# Fitting an antibody to the charged face of a helical bundle

A surface that mixes charged and hydrophobic side chains poses a chemical problem: a binder has to cover the nonpolar groups without stranding nearby charges away from water. The target here, a bacterial four helix bundle protein, presented such a site, with leucine, valine and phenylalanine set among acidic and basic residues.

Target sequence: MKLDEFGALIKANELFDLVVEDILALERSFGIRRLADQQVGTADFIAANIEEGYGRGSQRVYAQFLIIARGSAQETKGPYGRMKHWFSAEKIEARQSLCDEIIGILTATITTLKSK

Starting antibody Fv: VH: QVQLVQSGAEVKKPGASVKVSCKASGYTFFDALLHWVRQAPGQGLEWMGRIDLDIGETKYAPRLQDRVTMTRDTSTSTVYMELSSLRSEDTAVYYCAREGRPRDFYWGQGTTVTVSS VL: DVVMTQSPLSLPVTLGQPASISCKSSQSLFFYKDLNLLNWFQQRPGQSPRRLIYWGSRRSSGVPDRFSGSGSGTDFTLKISRVEAEDVGVYYCMQGFEVPNTFGQGTRLEIK

Predicted structure:
């Protein structure tokens, strides 16, 4: 399967764009600015680690990078639960659900790669 | 597949107010910013402000903030822009524009407001 | 306010030839890595604007690949690799970095 057809990468890139839009919608306040800046980076790391692992050329190394990408998806998910003062419950749930979709795909792919 | 339909043309006298509506149709009203942008005859685009469709928070251009109000009615998927104390310089086409998922920036058809004595 | 300065303001182009429009901002629009908070809009005669480019270089859905955006920081360029008759109109850059959001003056593209 080509990397650009990998569902986790497609969804990770979608999530990154949505996270950027969410952060840009915020008023820059002292209360959220540090969390907001970290959020863009953790979302970017999902796609970055999938891409790096794919480029390494072994299934075992690929699985290790996908484990890291899954961790970044969890780190993107968690902070949305602390953004209720700035985002609606509906938006937070949509973003956390997208993180869960990514985590599910990565988990299944890691399992497949390790069973070889 | 988001469509933005604005209310019809208005003719107003100086000192009056105008309220332009922008109705969104499509799958999702929320999870977006809705901008208002105006264009005087033969002129460029001027950003007036925006409203967050999820929480109702507004940001206005400073030179208009004393005269502009933006509100939303979530039950009808409609945004309103009201401009008070109208002057002849307010003669323009007024656009709403939605910035949201799936990263599209859709524009309404425009509403012509003419202010004349 | 962030001042957006476009050049040229009038751009006559022969069909099939490239076109290039410059937009300069009075302060950096940099956000993250290669993302800059700069949009390009096209307004055809008698129509509402449409977005061509967002975040400096990303094409909006349905925009032909002959349109491209580049640049970073304060200097941005919209390019049309081969101008078609339907490209006639006015092109605006807009910064999304700071409130109030601001537009450039517009560049009128005409076929000569």
């Amino acid at each position: 399967m080509k990397l650009d057809e990998f569902g986790a990468l497609i969804k990770a890139n979608e999530l990154f764009d949505l996270v950027v839009e969410d952060i840009l919608a915020l008023e820059r306040s002292f209360g959220i600015r540090r969390l907001a800046d970290q959020q863009v980076g953790t979302a970017d790391f999902i796609a970055a680690n999938i891409e790096e692992g794919y480029g390494r050329g072994s299934q075992r190394v690929y699985a290790q990078f996908l484990i890291i990408a899954r961790g970044s998806a969890q780190e993107t998910k968690g902070p949305y639960g602390r953004m209720k003062h700035w985002f609606s419950a509906e938006k937070i749930e949509a973003r956390q659900s997208l993180c869960d979709e990514i985590i599910g795909i990565l988990t299944a792919t890691i399992t497949t790669l390790k069973s070889k | 597949q988001v469509q933005l339909v604005q209310s019809g043309a208005e003719v107003k006298k100086p000192g009056a107010s105008v309220k332009v509506s922008c109705k969104a149709s499509g799958y999702t009203f929320f999870d977006a910013l809705l901008h208002w942008v105006r264009q005087a005859p033969g002129q460029g685009l001027e950003w007036m402000g925006r409203i967050d469709l999820d929480i109702g928070e507004t940001k206005y251009a400073p030179r208009l903030q004393d005269r502009v109000t933006m509100t939303r009615d979530t039950s009808t998927s409609t945004v309103y822009m009201e401009l008070s104390s109208l002057r002849s310089e307010d003669t323009a086409v007024y656009y709403c524009a939605r910035e949201g998922r799936p990263r599209d920036f859709y524009w309404g058809q425009g509403t012509t407001v003419t202010v004349s004595s | 306010d962030v001042v957006m300065t476009q050049s040229p303001l009038s751009l006559p182009v022969t069909l099939g030839q490239p076109a290039s429009i410059s937009c300069k901002s009075s302060q950096s629009l940099f956000f993250y890595k290669d993302l800059n908070l700069l949009n390009w809009f096209q307004q055809r005669p008698g129509q509402s604007p449409r977005r061509l480019i967002y975040w400096g270089s990303r094409r909006s859905s349905g925009v032909p690949d002959r349109f491209s955006g580049s640049g970073s920081g304060t200097d941005f360029t919209l390019k049309i690799s081969r101008v078609e008759a339907e490209d006639v109109g006015v092109y605006y850059c807009m910064q999304g970095f700071e409130v109030p959001n601001t537009f450039g003056q517009g560049t009128r593209l005409e076929i000569k």

All structures and binding effects came from computation rather than measurement. HC and LC mark the antibody's heavy and light chain residues, numbered sequentially along each chain. Each variant was made from, and compared with, the best design so far, called the template.

## The light chain loops and target D17 to R28

In CDR-L2, LC R58 formed a salt bridge with target D17. The mutation LC R58Y gave a predicted loss of affinity and was set aside. The variant could not be modelled reliably on the target, so its contacts were unknown. A likely cost was the positive charge, which tyrosine cannot offer to an aspartate.

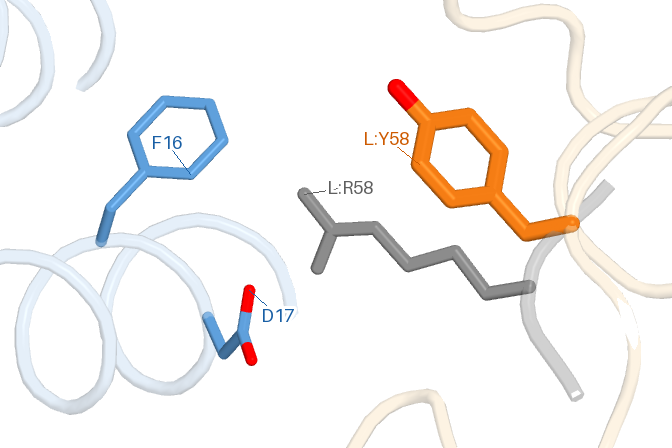
LC R58Y beside target F16 and D17, with the old side chain in gray, the new one in orange and target residues in blue. Dashes in these pictures mark polar contacts in a single prediction; the discussion ignores those that don't recur across predictions.

LC W55K replaced a tryptophan in the same loop that lay against target D17, V20 and E21. Predicted affinity decreased, and the tryptophan stayed. No trustworthy binding geometry emerged. Lysine might seem suited to the acidic neighbours, but its thin, flexible chain probably could not replace a broad ring covering target V20.

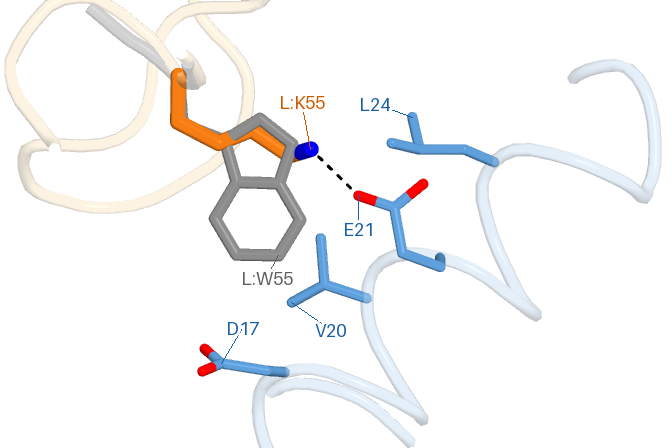
LC W55K with target D17, V20, E21 and L24.

In CDR-L3, LC F97E put an acid where phenylalanine had only grazed target R28. Predicted affinity was essentially unchanged, so the template stood. The glutamate formed a salt bridge with target R28, while LC W55 lost its packing against target E21. These changes may have cancelled, or the new ion pair may have only repaid the cost of shedding water.

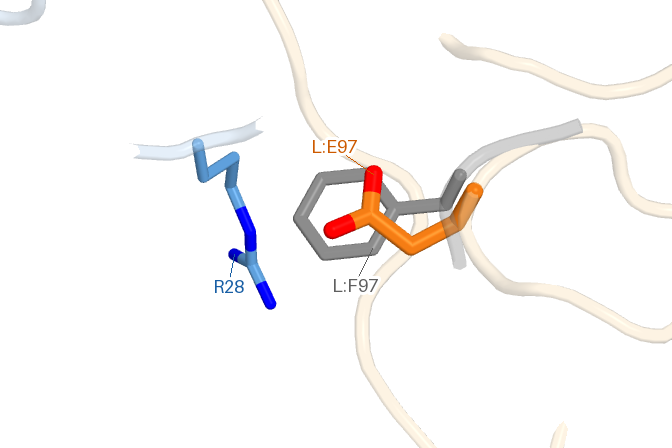
LC F97E next to target R28.

## The heavy chain near target A25 and W86

HC L33, in CDR-H1, had no lasting contact with the target. The variant HC L33W was expected to bind about as well as the template and was not kept. The larger ring reached target A25, but LC W55 again lost its packing on target E21. Covering an alanine methyl group presumably added little.

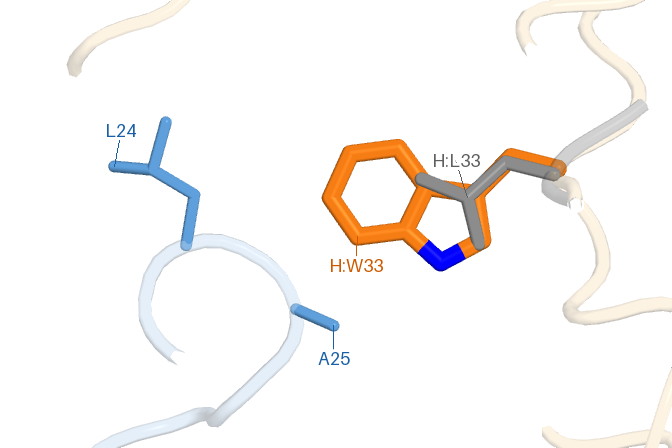
HC L33W near target L24 and A25.

One variant combined HC D52R and LC L35I. The CDR-H2 aspartate had no stable target partner, and the CDR-L1 leucine rested on target F16. The pair brought a predicted gain and entered the template.

HC R52 hydrogen-bonded to the backbone of target W86, although it also approached the positive charge of target K91. LC I35 stayed on target F16. Meanwhile, HC R50 replaced HC K59 as the salt-bridge partner of target E27, and HC E57 no longer lay close to that like charge. Better electrostatics around CDR-H2 or a better isoleucine fit could have helped, but neither mutation was tested alone.

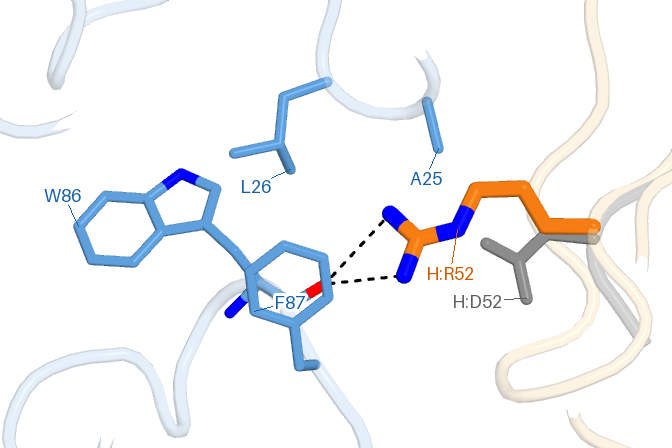
HC D52R among target A25, L26, W86 and F87.

HC R52N then replaced the arginine that bonded to the target W86 backbone and sat near target K91. Predicted affinity held level, and the template kept arginine. Asparagine only brushed target A25. HC D54 gained hydrogen bonds to the backbone and side chain of target S88, while HC R50 lost its bridge to target E27. Arginine thus appeared dispensable, perhaps because neighbouring bonds compensated.

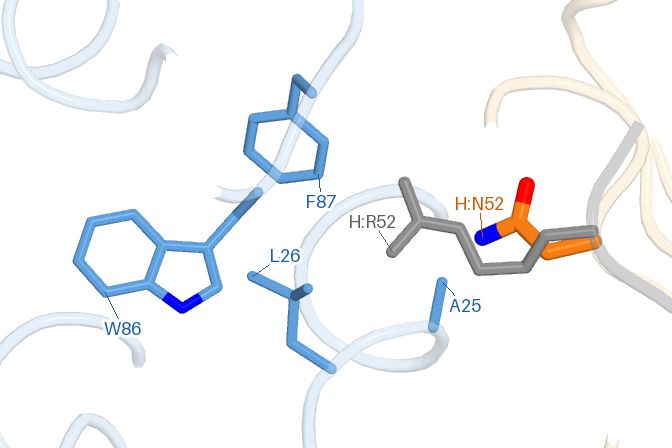
HC R52N with target A25, L26, W86 and F87.

## CDR-L1 and CDR-H3 against the helices

LC Y32 nestled against target F16, V40, G41 and D44, and hydrogen-bonded to that aspartate. With LC Y32W, the antibody was expected to be a weaker binder, so tyrosine was retained. Tryptophan still touched target F16, V40 and D44, but lost the hydrogen bond and the contact with target G41. LC F31 also came away from target V40, while HC E99 gained packing on target E21. The site probably suited both the size and the hydroxyl of tyrosine.

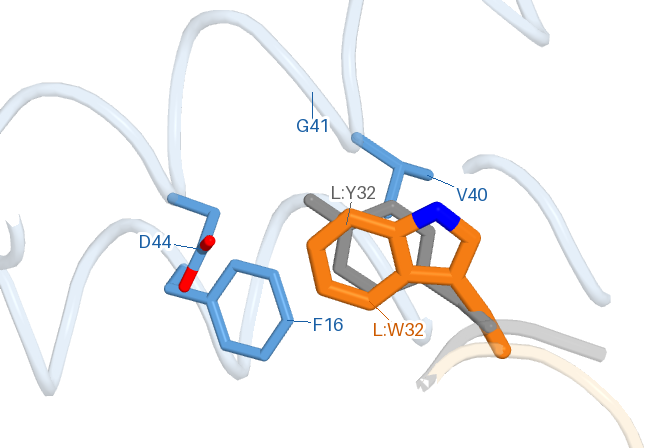
LC Y32W against target F16, V40, G41 and D44.

At the base of CDR-H3, HC E99T changed a glutamate that made only marginal contact with target E21. Predicted affinity increased, and this variant became the template. Threonine touched target E21 just as lightly, so the contacts did not explain the result. One possibility is that removing a negative charge beside an acidic helix eased repulsion or lowered the cost of burial.

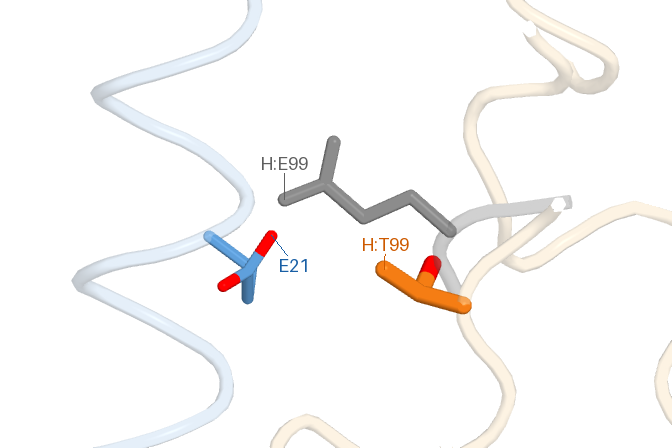
HC E99T beside target E21.

LC L37V shortened a CDR-L1 side chain that leaned on target L24. The result was a predicted gain, and valine was carried forward. It preserved that contact, and LC F31 gained packing on target I23. Across the interface, HC D54 settled against target S88 and hydrogen-bonded to its backbone, while HC R52 lost packing on target A25. The smaller side chain may have let the whole antibody sit more comfortably.

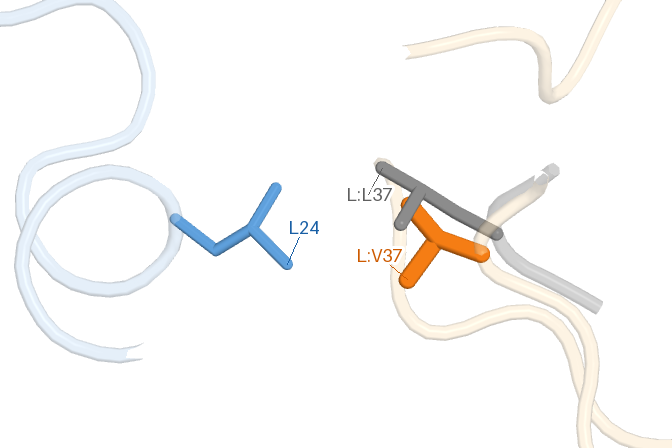
LC L37V against target L24.

## CDR-H2 and the target loops

HC E57V exchanged a glutamate that skimmed target A25 for a small hydrophobic residue. There was no clear predicted gain or loss, and the mutation was dropped. Valine scarcely reached target E27. HC R52 gained packing on target A25 and F87, but HC R50 lost its bridge to target E27, and HC D54 lost its packing and backbone hydrogen bond at target S88. The exchange was apparently about even.

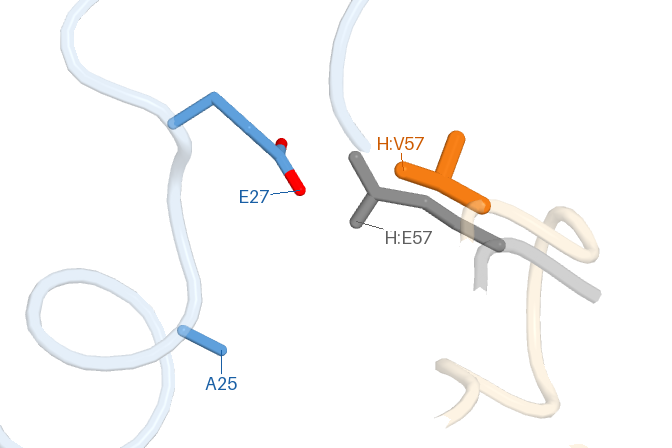
HC E57V near target A25 and E27.

HC R52N was tried again, now alongside HC T99 and LC V37, where the arginine still bonded to the target W86 backbone near target K91. Predicted affinity hardly moved, leaving the template as it was. Asparagine made glancing contact with target A25, HC L33 packed there, and HC D54 gained a hydrogen bond to target S88. HC D31 no longer sat near the like charge of target D22. These changes were plausibly offset by losing the HC R50 bridge to target E27 and the HC I55 packing on target S88.

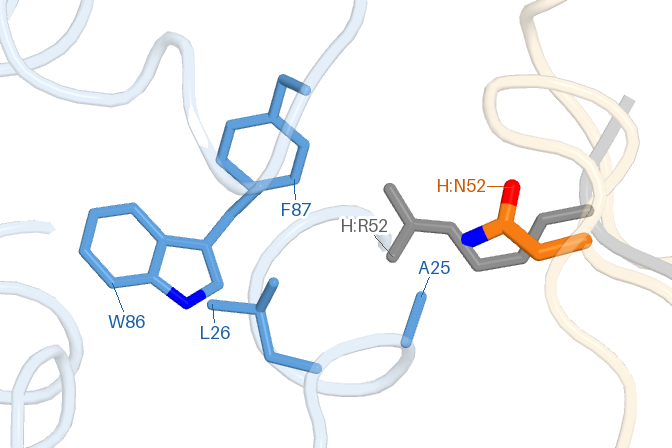
HC R52N amid target A25, L26, W86 and F87.

## The charged flanks of the site

In the template, HC R101 of CDR-H3 formed a salt bridge with target E14. The mutation HC R101N left predicted affinity much the same and was not adopted. Asparagine found no persistent partner, which suggested that the bridge had contributed little, as is common for ion pairs exposed to water.

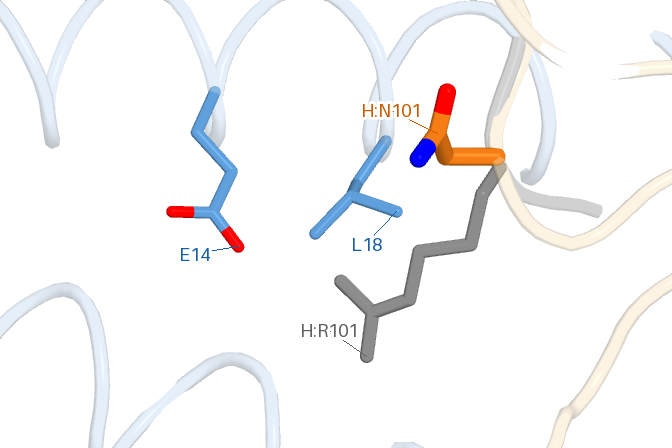
HC R101N with target E14 and L18.

HC F30Y added a hydroxyl to a CDR-H1 ring lying across target E90, K91 and A94. This variant was expected to be a comparable binder, and phenylalanine remained. Tyrosine covered the same residues, though HC D54 lost its packing and backbone hydrogen bond at target S88. The shared ring probably did the work in both cases.

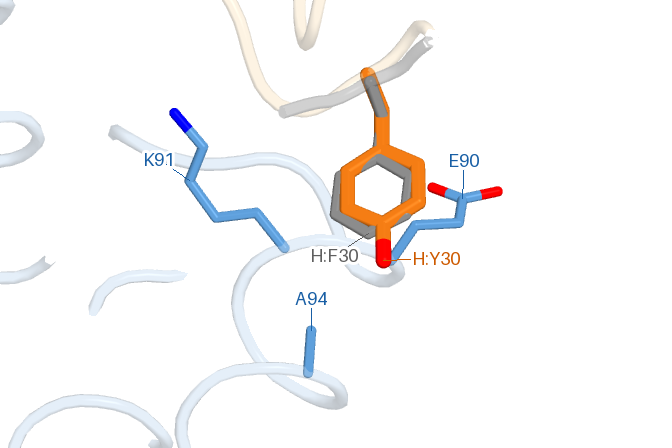
HC F30Y beside target E90, K91 and A94.

LC F97L replaced the CDR-L3 phenylalanine at the fringe of target R28. No appreciable change in affinity was predicted, and the template was retained. Leucine made only faint contact with target L24. Together with the glutamate variant, this suggested a position too loosely engaged to be selective.

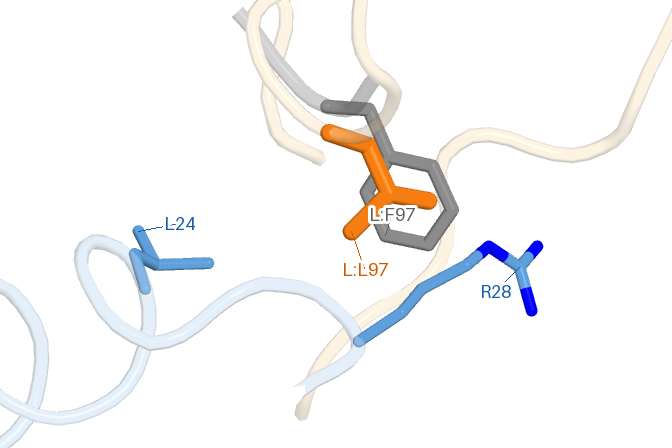
LC F97L with target L24 and R28.

## The interface as a whole

The best design carried HC D52R, HC E99T, LC L35I and LC L37V. It showed a large predicted gain over the start, and its interface was modelled with confidence.

Final antibody Fv: VH: QVQLVQSGAEVKKPGASVKVSCKASGYTFFDALLHWVRQAPGQGLEWMGRIRLDIGETKYAPRLQDRVTMTRDTSTSTVYMELSSLRSEDTAVYYCARTGRPRDFYWGQGTTVTVSS VL: DVVMTQSPLSLPVTLGQPASISCKSSQSLFFYKDINVLNWFQQRPGQSPRRLIYWGSRRSSGVPDRFSGSGSGTDFTLKISRVEAEDVGVYYCMQGFEVPNTFGQGTRLEIK

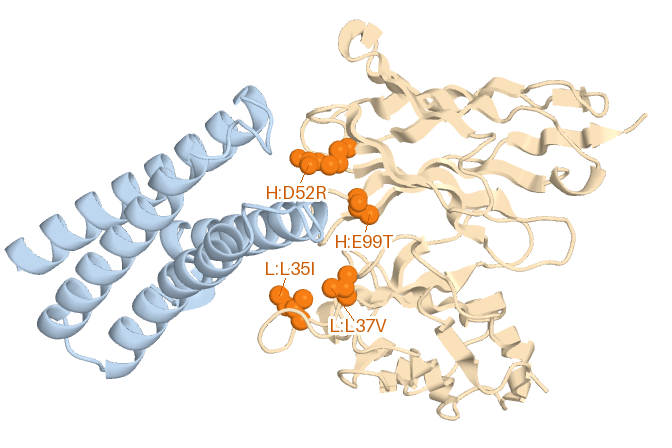
The whole final complex, with the target in pale blue, the antibody in pale orange and side chains that differ from the start as orange spheres.

The predictions favored light chain aromatics over the target's hydrophobic patch: tyrosine at LC 32, bonding to target D44, and tryptophan at LC 55, covering target V20. LC F31 packed on the same patch but was never varied. They also favored arginine at LC 58 opposite target D17, a compact valine at LC 37 against target L24, and a neutral threonine at HC 99 near target E21. Arginine at HC 52 and isoleucine at LC 35 were favored as a pair, with asparagine serving about as well at HC 52.

HC 30, 33, 57 and 101 and LC 97 tolerated the mutations tried, even when a salt bridge came or went. The choices to avoid, by these predictions, were a bulkier ring at LC 32, lysine in place of the ring at LC 55, an uncharged tyrosine at LC 58, and an acid at HC 99 facing the acidic helix.